# Fitting an antibody to a phage head-tail adaptor

The antibody Fv described here covered a patch of strands and adjoining loops on a phage head-tail adaptor from Sphingomonas. Several arginines and a tryptophan lie on this surface.

Target sequence: MGLDTGSLDRRIRIERDGKPSHDGLQNVPGKPFPLATVWAQYKPARGQERFDLATREAEIPVAFIIRWSRTVADVGPADRVRYPAKDDGQLFEIIAAPREIGRRDGLELTCRAVKAG

Starting antibody: VH: EVQLQESGPSLVKPSQTLSLTCSVTGDKLGISAASWIRKFPGNKLEYMGYIDQEGEQDYHPSLKSRISITRDTSKNQHYLQLSSVTTEDTATYYCANAPMEYWGEGTLVTVSA VL: DIVLTQSPATLSVTPGDSVSLSCRASQSVHGDLHWYQQKSHESPRLLIKYASELVSGIPSRFSGSGSGTDFTLSINSVETEDFGMYFCQQFVTDGVTFGGGTKLEIK

Modelled complex:
């Protein structure tokens, strides 16, 4: 079953760390770069009724569904999502291997918001 | 099938505000996200900006000081306002769904004294 | 901003010819490149998404290839309905940009 174009209605940025470098004594982490900026569908936590939210502490996983493409086919838990797709947008970590939707129609990115501090 | 239709004045005077409406119809009602694109004489296309499902907007940097993209979800309409227009804003204006897979027919707006 | 340079600006062909249209990006757009067709008096129509994925309903004589900075739209055996403008579009960064277009016209 293909992706409904109208449901892709949020602009997200997928970020990846560049290759690590070595300064002679230690590995230096790679610099983040935008892998892709794409339209996505937002899915709130599955099966979650909105009862008792005031008493819950855990950040609830959410999903972004995007079009499948060769650019994003290898997106994984080392990558991150930023929404809105701006430098000051909320950062989300990808917490599971992306789930392919249909036959290369889409990818579901299961994510959790990264807390500031 | 989603259908988009631009409407608004075809002639605007310099220094005025250009205001356009995009009406969304079809079997995908409730779409709240849209992109706006314009095509200048000479076939140059410029992405103007978007409003997404949550109301987040982002605009082409050259337009940020005079553009506003808004919507009325109850009417399935999106709006473009471009203030302080000049003759350089003469173009055919299109609205499109967010990922630009479906485009409206476009409306020519001429800015002339 | 990423600049997309399309070449040639105009391509004059006879129906039945096979052609290739080029789009070159000033920096990598990976595979985040769409191709649109716009005929006279019509709105743009998406032909190829993500560099190589043919949109449902588009004839199989159209194909796309490339990644990174160099992309090609190919039309095998041009038909009379294919004449018009062709634009590439990238969306890999914060800015969405279009190429300047290639006009495909009858010789």
């Amino acid at each position: 079953m293909g992706l409904d174009t109208g449901s892709l209605d949020r602009r997200i940025r997928i970020e990846r760390d560049g290759k690590p470098s070595h300064d002679g004594l230690q590995n230096v982490p790679g610099k983040p770069f935008p892998l892709a900026t794409v339209w996505a569908q937002y899915k709130p936590a599955r099966g979650q009724e909105r009862f008792d939210l005031a008493t819950r502490e855990a950040e609830i996983p959410v999903a972004f569904i995007i079009r499948w493409s060769r650019t994003v086919a290898d997106v994984g838990p080392a990558d991150r999502v930023r929404y809105p797709a701006k430098d000051d947008g909320q950062l989300f970590e990808i917490i599971a291997a992306p789930r392919e939707i249909g036959r290369r129609d889409g990818l579901e990115l299961t994510c959790r918001a990264v807390k500031a501090g | 099938e989603v259908q988009l239709q631009e409407s608004g004045p075809s002639l605007v005077k310099p220094s005025q505000t250009l205001s356009l409406t995009c009406s969304v119809t079809g079997d995908k009602l409730g779409i709240s996200a849209a992109s706006w694109i314009r095509k200048f004489p000479g076939n140059k296309l410029e992405y103007m900006g978007y409003i997404d499902q949550e109301g987040e907007q982002d605009y082409h940097p050259s337009l940020k000081s005079r553009i506003s993209i808004t919507r009325d979800t109850s009417k399935n309409q999106h709006y473009l306002q471009l203030s302080s227009v000049t003759t350089e804003d003469t173009a055919t204006y299109y609205c499109a769904n967010a990922p630009m897979e479906y485009w409206g027919e476009g409306t020519l707006v001429t800015v002339s004294a | 901003d990423i600049v997309l340079t399309q070449s040639p600006a105009t391509l004059s062909v006879t129906p039945g010819d096979s052609v290739s249209l080029s789009c070159r990006a000033s920096q990598s757009v990976h595979g985040d490149l769409h191709w649109y067709q716009q005929k006279s008096h019509e709105s743009p129509r998406l032909l190829i998404k993500y560099a190589s994925e043919l949109v449902s309903g588009i004839p199989s004589r159209f194909s796309g290839s490339g990644s990174g900075t160099d992309f090609t739209l190919s039309i095998n055996s041009v038909e009379t309905e294919d004449f018009g403008m062709y634009f590439c579009q990238q969306f890999v960064t914060d800015g969405v940009t279009f190429g300047g277009g290639t006009k495909l016209e009858i010789k």

All structures and binding effects below were computed, and none was measured in an experiment. Antibody residues carry the prefix H: (heavy chain) or L: (light chain), and target residues have none. Numbering is sequential along each chain.

Initially, the heavy chain lay over Asp9, Arg10, Arg11 and Trp39, while the light chain reached Arg13, Thr37, Arg67 and Thr71. Each round mutated the current lead, and mutations were carried forward only when predicted binding improved.

## The light chain near Ser69 and Thr71

Round 1 put valine in place of L:Asp32, which grazed Ala36, Ser69 and Thr71, and aspartate in place of L:Tyr50, which rested against Arg67 and Ser69. Following these mutations, the target was predicted to be bound about as well as by the starting antibody. The valine met Ala36 and Thr71, while the aspartate kept only Ser69. Arg67 exchanged its salt bridge to L:Glu53 for one to H:Glu101, so gains and losses may have cancelled.

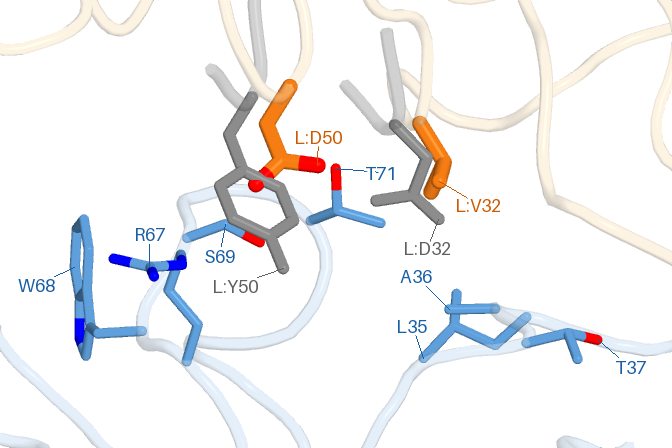
Valine in place of L:Asp32 and aspartate in place of L:Tyr50 near Ala36, Arg67 and Thr71, with old side chains gray, new ones orange and target residues blue. Throughout, dashed lines are the polar contacts of just the one model drawn; only those that persist from model to model count as bonds in the text.

Round 2 combined isoleucine in place of the loosely engaged L:Asp32 with serine in place of L:Gly31, whose backbone hydrogen-bonded to Thr71. The modelled effect on binding was neutral. Neither new residue held a lasting contact, suggesting that these positions contributed little at this stage.

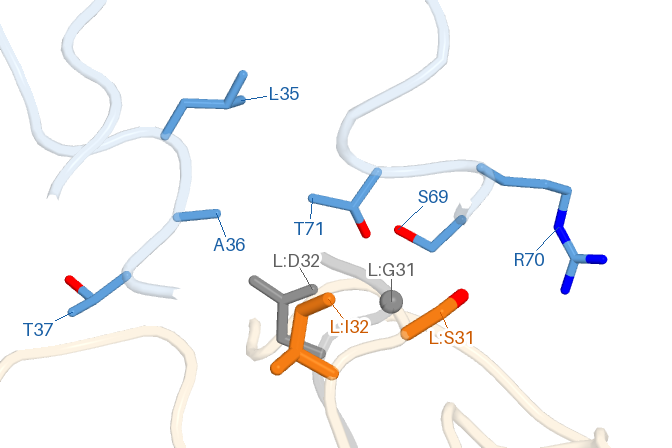
Serine in place of L:Gly31 and isoleucine in place of L:Asp32, near Ala36, Ser69 and Thr71.

## The heavy chain around Trp39

Round 3 placed tryptophan in place of H:Tyr50, which lay against Arg11 and Trp39, and tyrosine in place of L:Ser52, which had no stable partner. Predicted affinity was retained. The tryptophan kept the same neighbors, and the tyrosine leaned on Arg70 and hydrogen-bonded to it. One aromatic ring apparently could substitute for another, though the contacts did not explain why reaching Arg70 brought no gain.

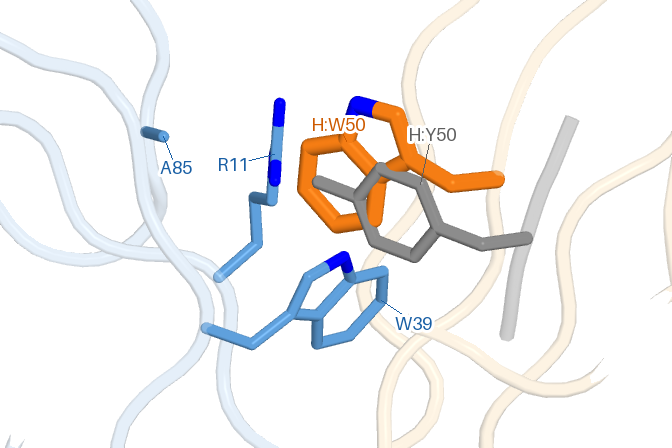
Tryptophan in place of H:Tyr50, beside Arg11 and Trp39.

Round 4 introduced phenylalanine in place of H:Pro99, which touched Trp39, and isoleucine in place of L:Val92, whose backbone hydrogen-bonded to Thr37. For predicted binding the pair was beneficial, and this variant became the current lead. The phenylalanine reached Thr5, Leu8 and Arg67, while the isoleucine stayed paired with the Thr37 backbone and met Thr71. The larger side chains probably buried more surface, but their contributions could not be separated.

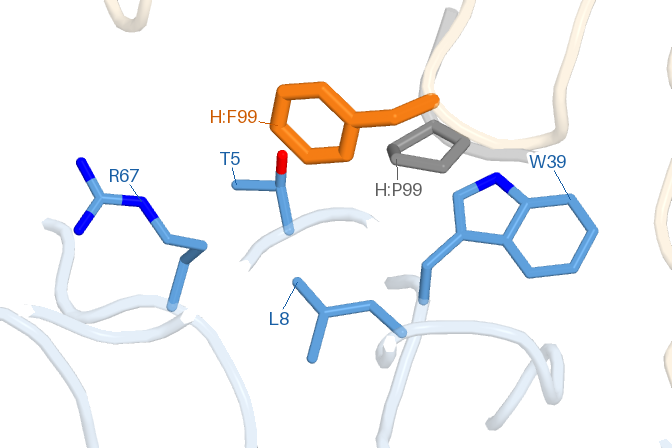
Phenylalanine in place of H:Pro99, among Thr5, Leu8, Trp39 and Arg67.

Round 5 tried asparagine in place of H:Ser32, which made no persistent contact. After this mutation, the target was expected to be bound about as well as by the current lead. The asparagine also found no partner, which likely explained the result.

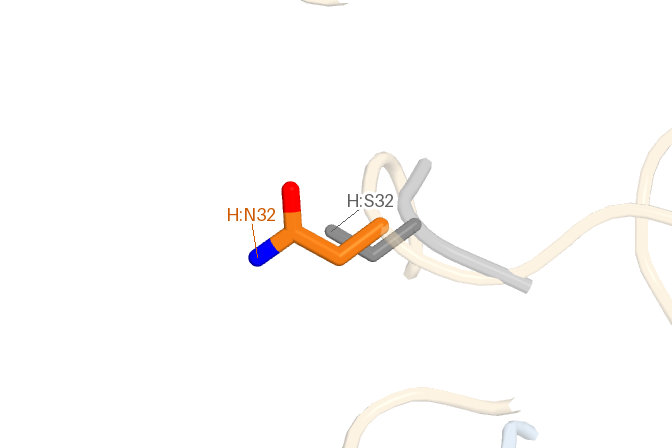
Asparagine in place of H:Ser32, with no target residue near enough to draw.

Round 6 put glycine in place of H:Ala98, which touched Trp39 and hydrogen-bonded to it through the backbone. The computed effect on binding was an improvement, and the glycine was kept. The backbone bond survived, and new hydrogen bonds joined H:Gln53 to Arg10 and H:Asn97 to Thr5. Removing the methyl group may have let the heavy-chain loops settle more favorably.

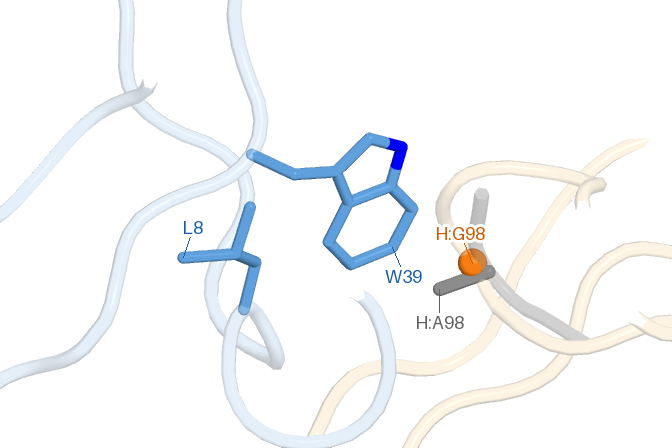
Glycine in place of H:Ala98, beside Leu8 and Trp39.

## The surroundings of Arg67 and Arg11

Round 7 tested glutamine in place of L:Glu53, which formed a salt bridge with Arg67. Predicted affinity diminished relative to the current lead. The glutamine hydrogen-bonded to the backbone of Trp68 instead. Because the two side chains are similar in size, the lost charge was the likely cause.

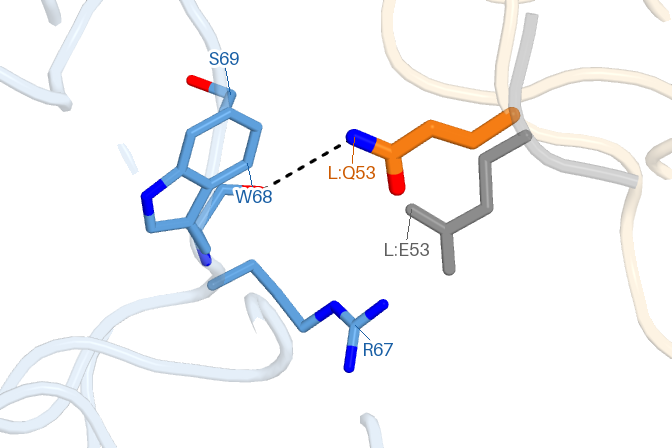
Glutamine in place of L:Glu53, near Arg67 and Trp68.

Round 8 paired leucine in place of H:Tyr50, the neighbor of Arg11 and Trp39, with aspartate in place of L:Tyr50, the neighbor of Arg67 and Ser69. For modelled binding, the combination was very harmful. The aspartate formed a salt bridge with Arg67, but the leucine lost Arg11, and H:Ala33 and H:Asp52 lost Trp39. Since the same aspartate had been tolerated in round 1, suspicion fell on the missing heavy-chain ring, although neither mutation was tested alone.

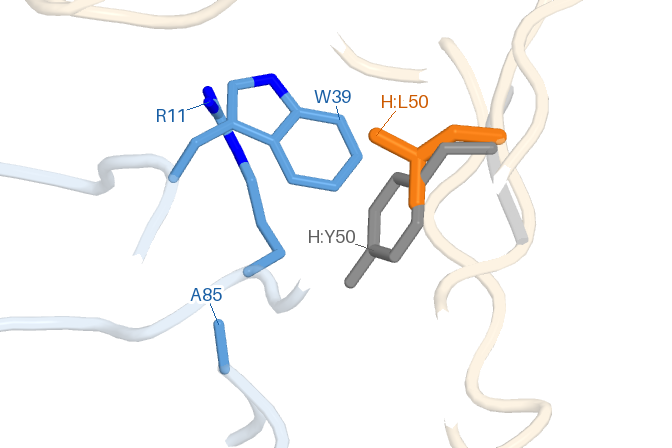
Leucine in place of H:Tyr50, beside Arg11 and Trp39.

Round 9 brought alanine in place of H:Glu54, which was salt-bridged to Arg10, and glutamate in place of H:Phe99, which touched Thr5, Leu8 and Arg67. Following these mutations, the target was predicted to be bound better than by the current lead, and both were carried forward. The alanine still touched Arg10. The glutamate lay along Leu8 and Trp39 and formed a salt bridge with Arg67, as did H:Glu101. Pairing charges at Arg67 plausibly outweighed the bridge surrendered at Arg10, though either mutation could have contributed.

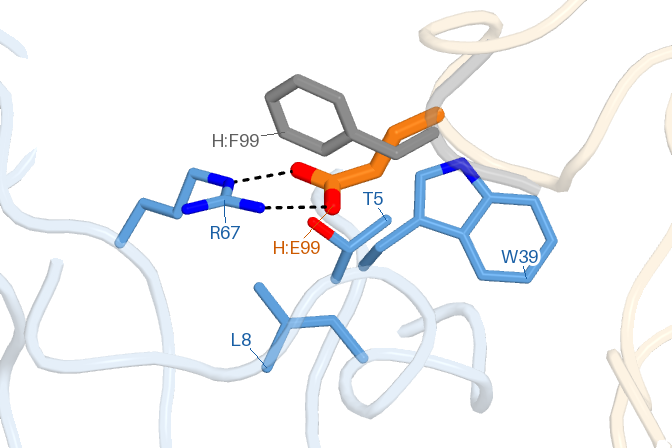
Glutamate in place of H:Phe99, among Thr5, Leu8, Trp39 and Arg67.

Round 10 put tryptophan in place of both H:Tyr50, still against Arg11 and Trp39, and L:Phe91, which brushed Arg11 and Thr37. The predicted effect on binding was a large reduction. Both new rings pressed on Arg11 and Trp39, while H:Asp52 lost its hydrogen bond to the Arg11 backbone and H:Glu99 left Leu8. The heavy-chain tryptophan had been tolerated in round 3, so a second bulky ring may have crowded the site.

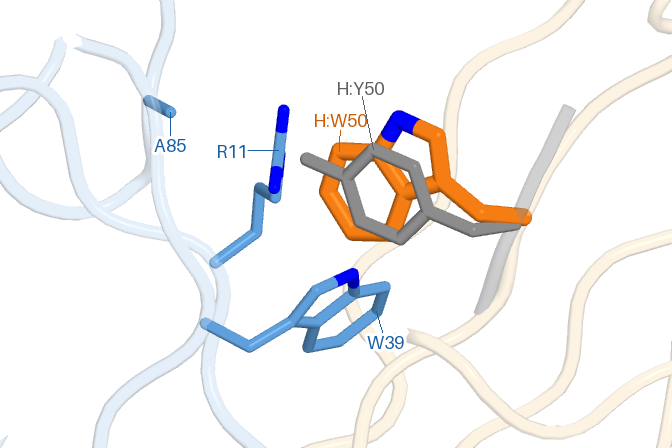
Tryptophan in place of H:Tyr50, with Arg11, Trp39 and Ala85.

## The loops facing Thr71, Arg70 and Asp9

Round 11 tested isoleucine in place of L:Asp32, which by now sat against Thr71 and hydrogen-bonded to it. Computed affinity diminished. The isoleucine touched Ala36 and Thr71, but its side chain could not supply that bond. This probably explained the contrast with rounds 1 and 2, when the aspartate had no such bond to lose.

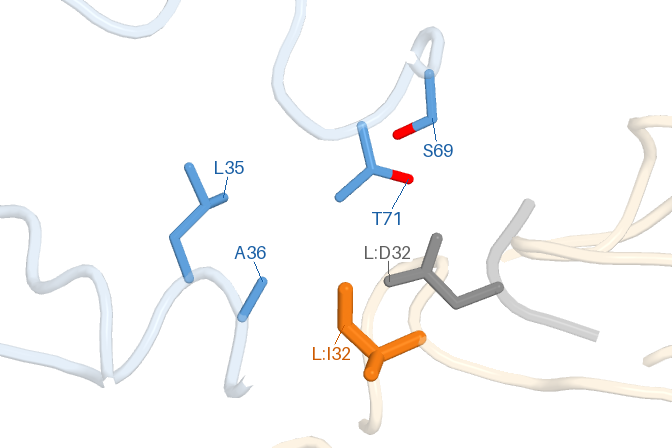
Isoleucine in place of L:Asp32, near Ala36 and Thr71.

Round 12 introduced aspartate in place of L:Ser52, which had no regular contact with the target. For predicted binding, the mutation was inconsequential. The aspartate remained unengaged too, presumably too far from Arg70 for a lasting salt bridge.

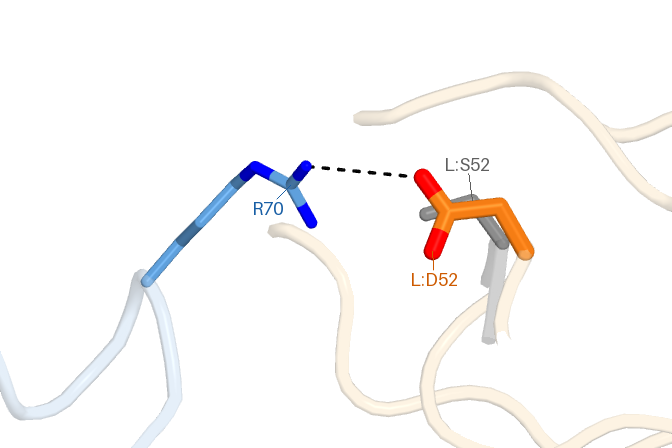
Aspartate in place of L:Ser52, with Arg70.

Round 13 again put asparagine in place of H:Ser32, which now hydrogen-bonded to Asp9. The target was expected to be bound about as well as by the current lead. The asparagine lost that bond, suggesting it had been worth little, as is common where water can substitute.

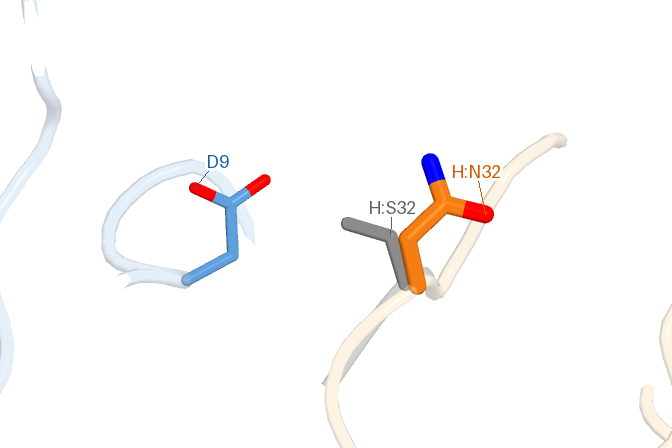
Asparagine in place of H:Ser32, with Asp9.

## The heavy-chain loops over Thr5 and Trp39

Round 14 combined valine in place of H:Tyr50, which contacted Arg11 and Trp39, with aspartate in place of H:Tyr102, which touched Thr5. The modelled effect on binding was a large reduction. The antibody could not be placed reliably on the target, so no new contacts could be assigned. Loss of the ring at H:50 would fit round 8, but the aspartate may have shared the blame.

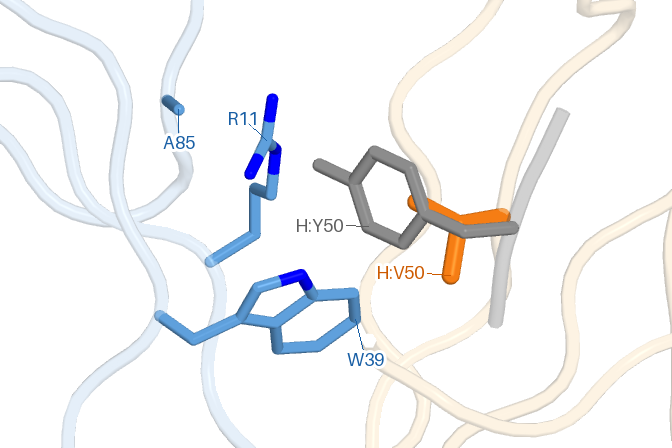
Valine in place of H:Tyr50, with Arg11 and Trp39.

Round 15 put valine in place of H:Gly98, whose backbone bonded to Trp39, and phenylalanine in place of H:Glu99, which touched Leu8 and Trp39 and paired with Arg67. Predicted affinity diminished sharply. Both new residues touched Trp39, but the backbone bond vanished, as did the heavy-chain salt bridges to Arg67, although L:Glu53 regained its own. Added bulk and lost charge probably both mattered, in keeping with rounds 6 and 9.

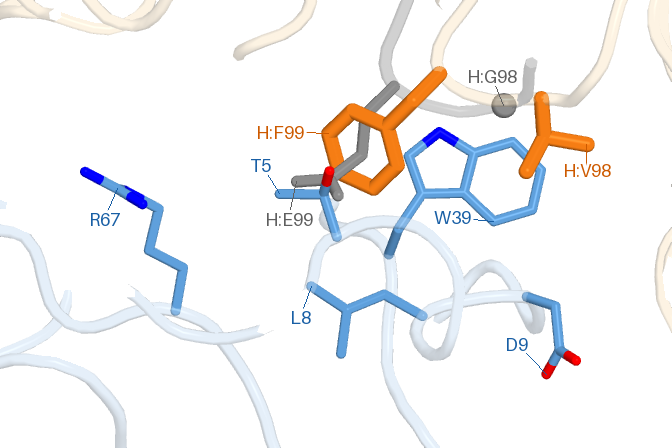
Valine in place of H:Gly98 and phenylalanine in place of H:Glu99, near Leu8, Trp39 and Arg67.

## The whole interface

The lead from round 9 was the best design, predicted to bind far better than the start, with moderate confidence in its modelled interface. Its new residues were H:Ala54, H:Gly98, H:Glu99 and L:Ile92.

Final antibody: VH: EVQLQESGPSLVKPSQTLSLTCSVTGDKLGISAASWIRKFPGNKLEYMGYIDQAGEQDYHPSLKSRISITRDTSKNQHYLQLSSVTTEDTATYYCANGEMEYWGEGTLVTVSA VL: DIVLTQSPATLSVTPGDSVSLSCRASQSVHGDLHWYQQKSHESPRLLIKYASELVSGIPSRFSGSGSGTDFTLSINSVETEDFGMYFCQQFITDGVTFGGGTKLEIK

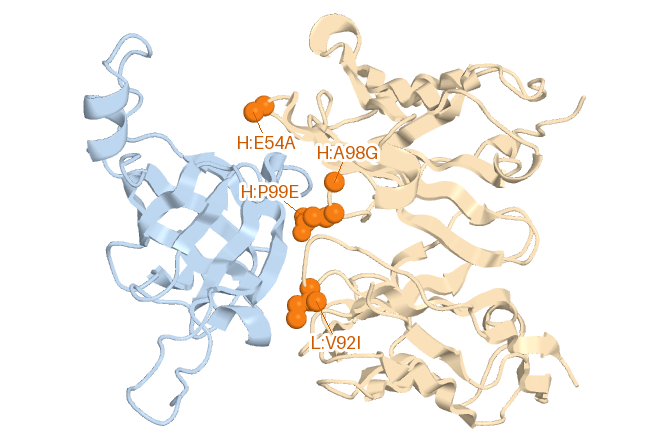
The final complex, with the target pale blue, the antibody pale orange and the mutated side chains as orange spheres.

The predictions favored an aromatic ring at H:50 against Arg11 and Trp39, and glycine at H:98 with its backbone bonded to Trp39. They also favored acidic side chains near Arg67, at H:99, H:101 and L:53, and an aspartate at L:32 once it could bond to Thr71. Backbone pairing of H:Gln53 with Asp9 and L:Ile92 with Thr37 supported this core, along with H:Asp52 against Tyr83 and the salt bridge from L:Asp94 to Arg13. The substitutions tried at H:32 and L:52 mattered little.

The predictions disfavored removing negative charge near Arg67 or replacing a bonded L:Asp32 with a hydrophobic residue. On the evidence of paired mutations, they also argued against aliphatic residues at H:50, bulk at H:98, and tryptophans at H:50 and L:91 together.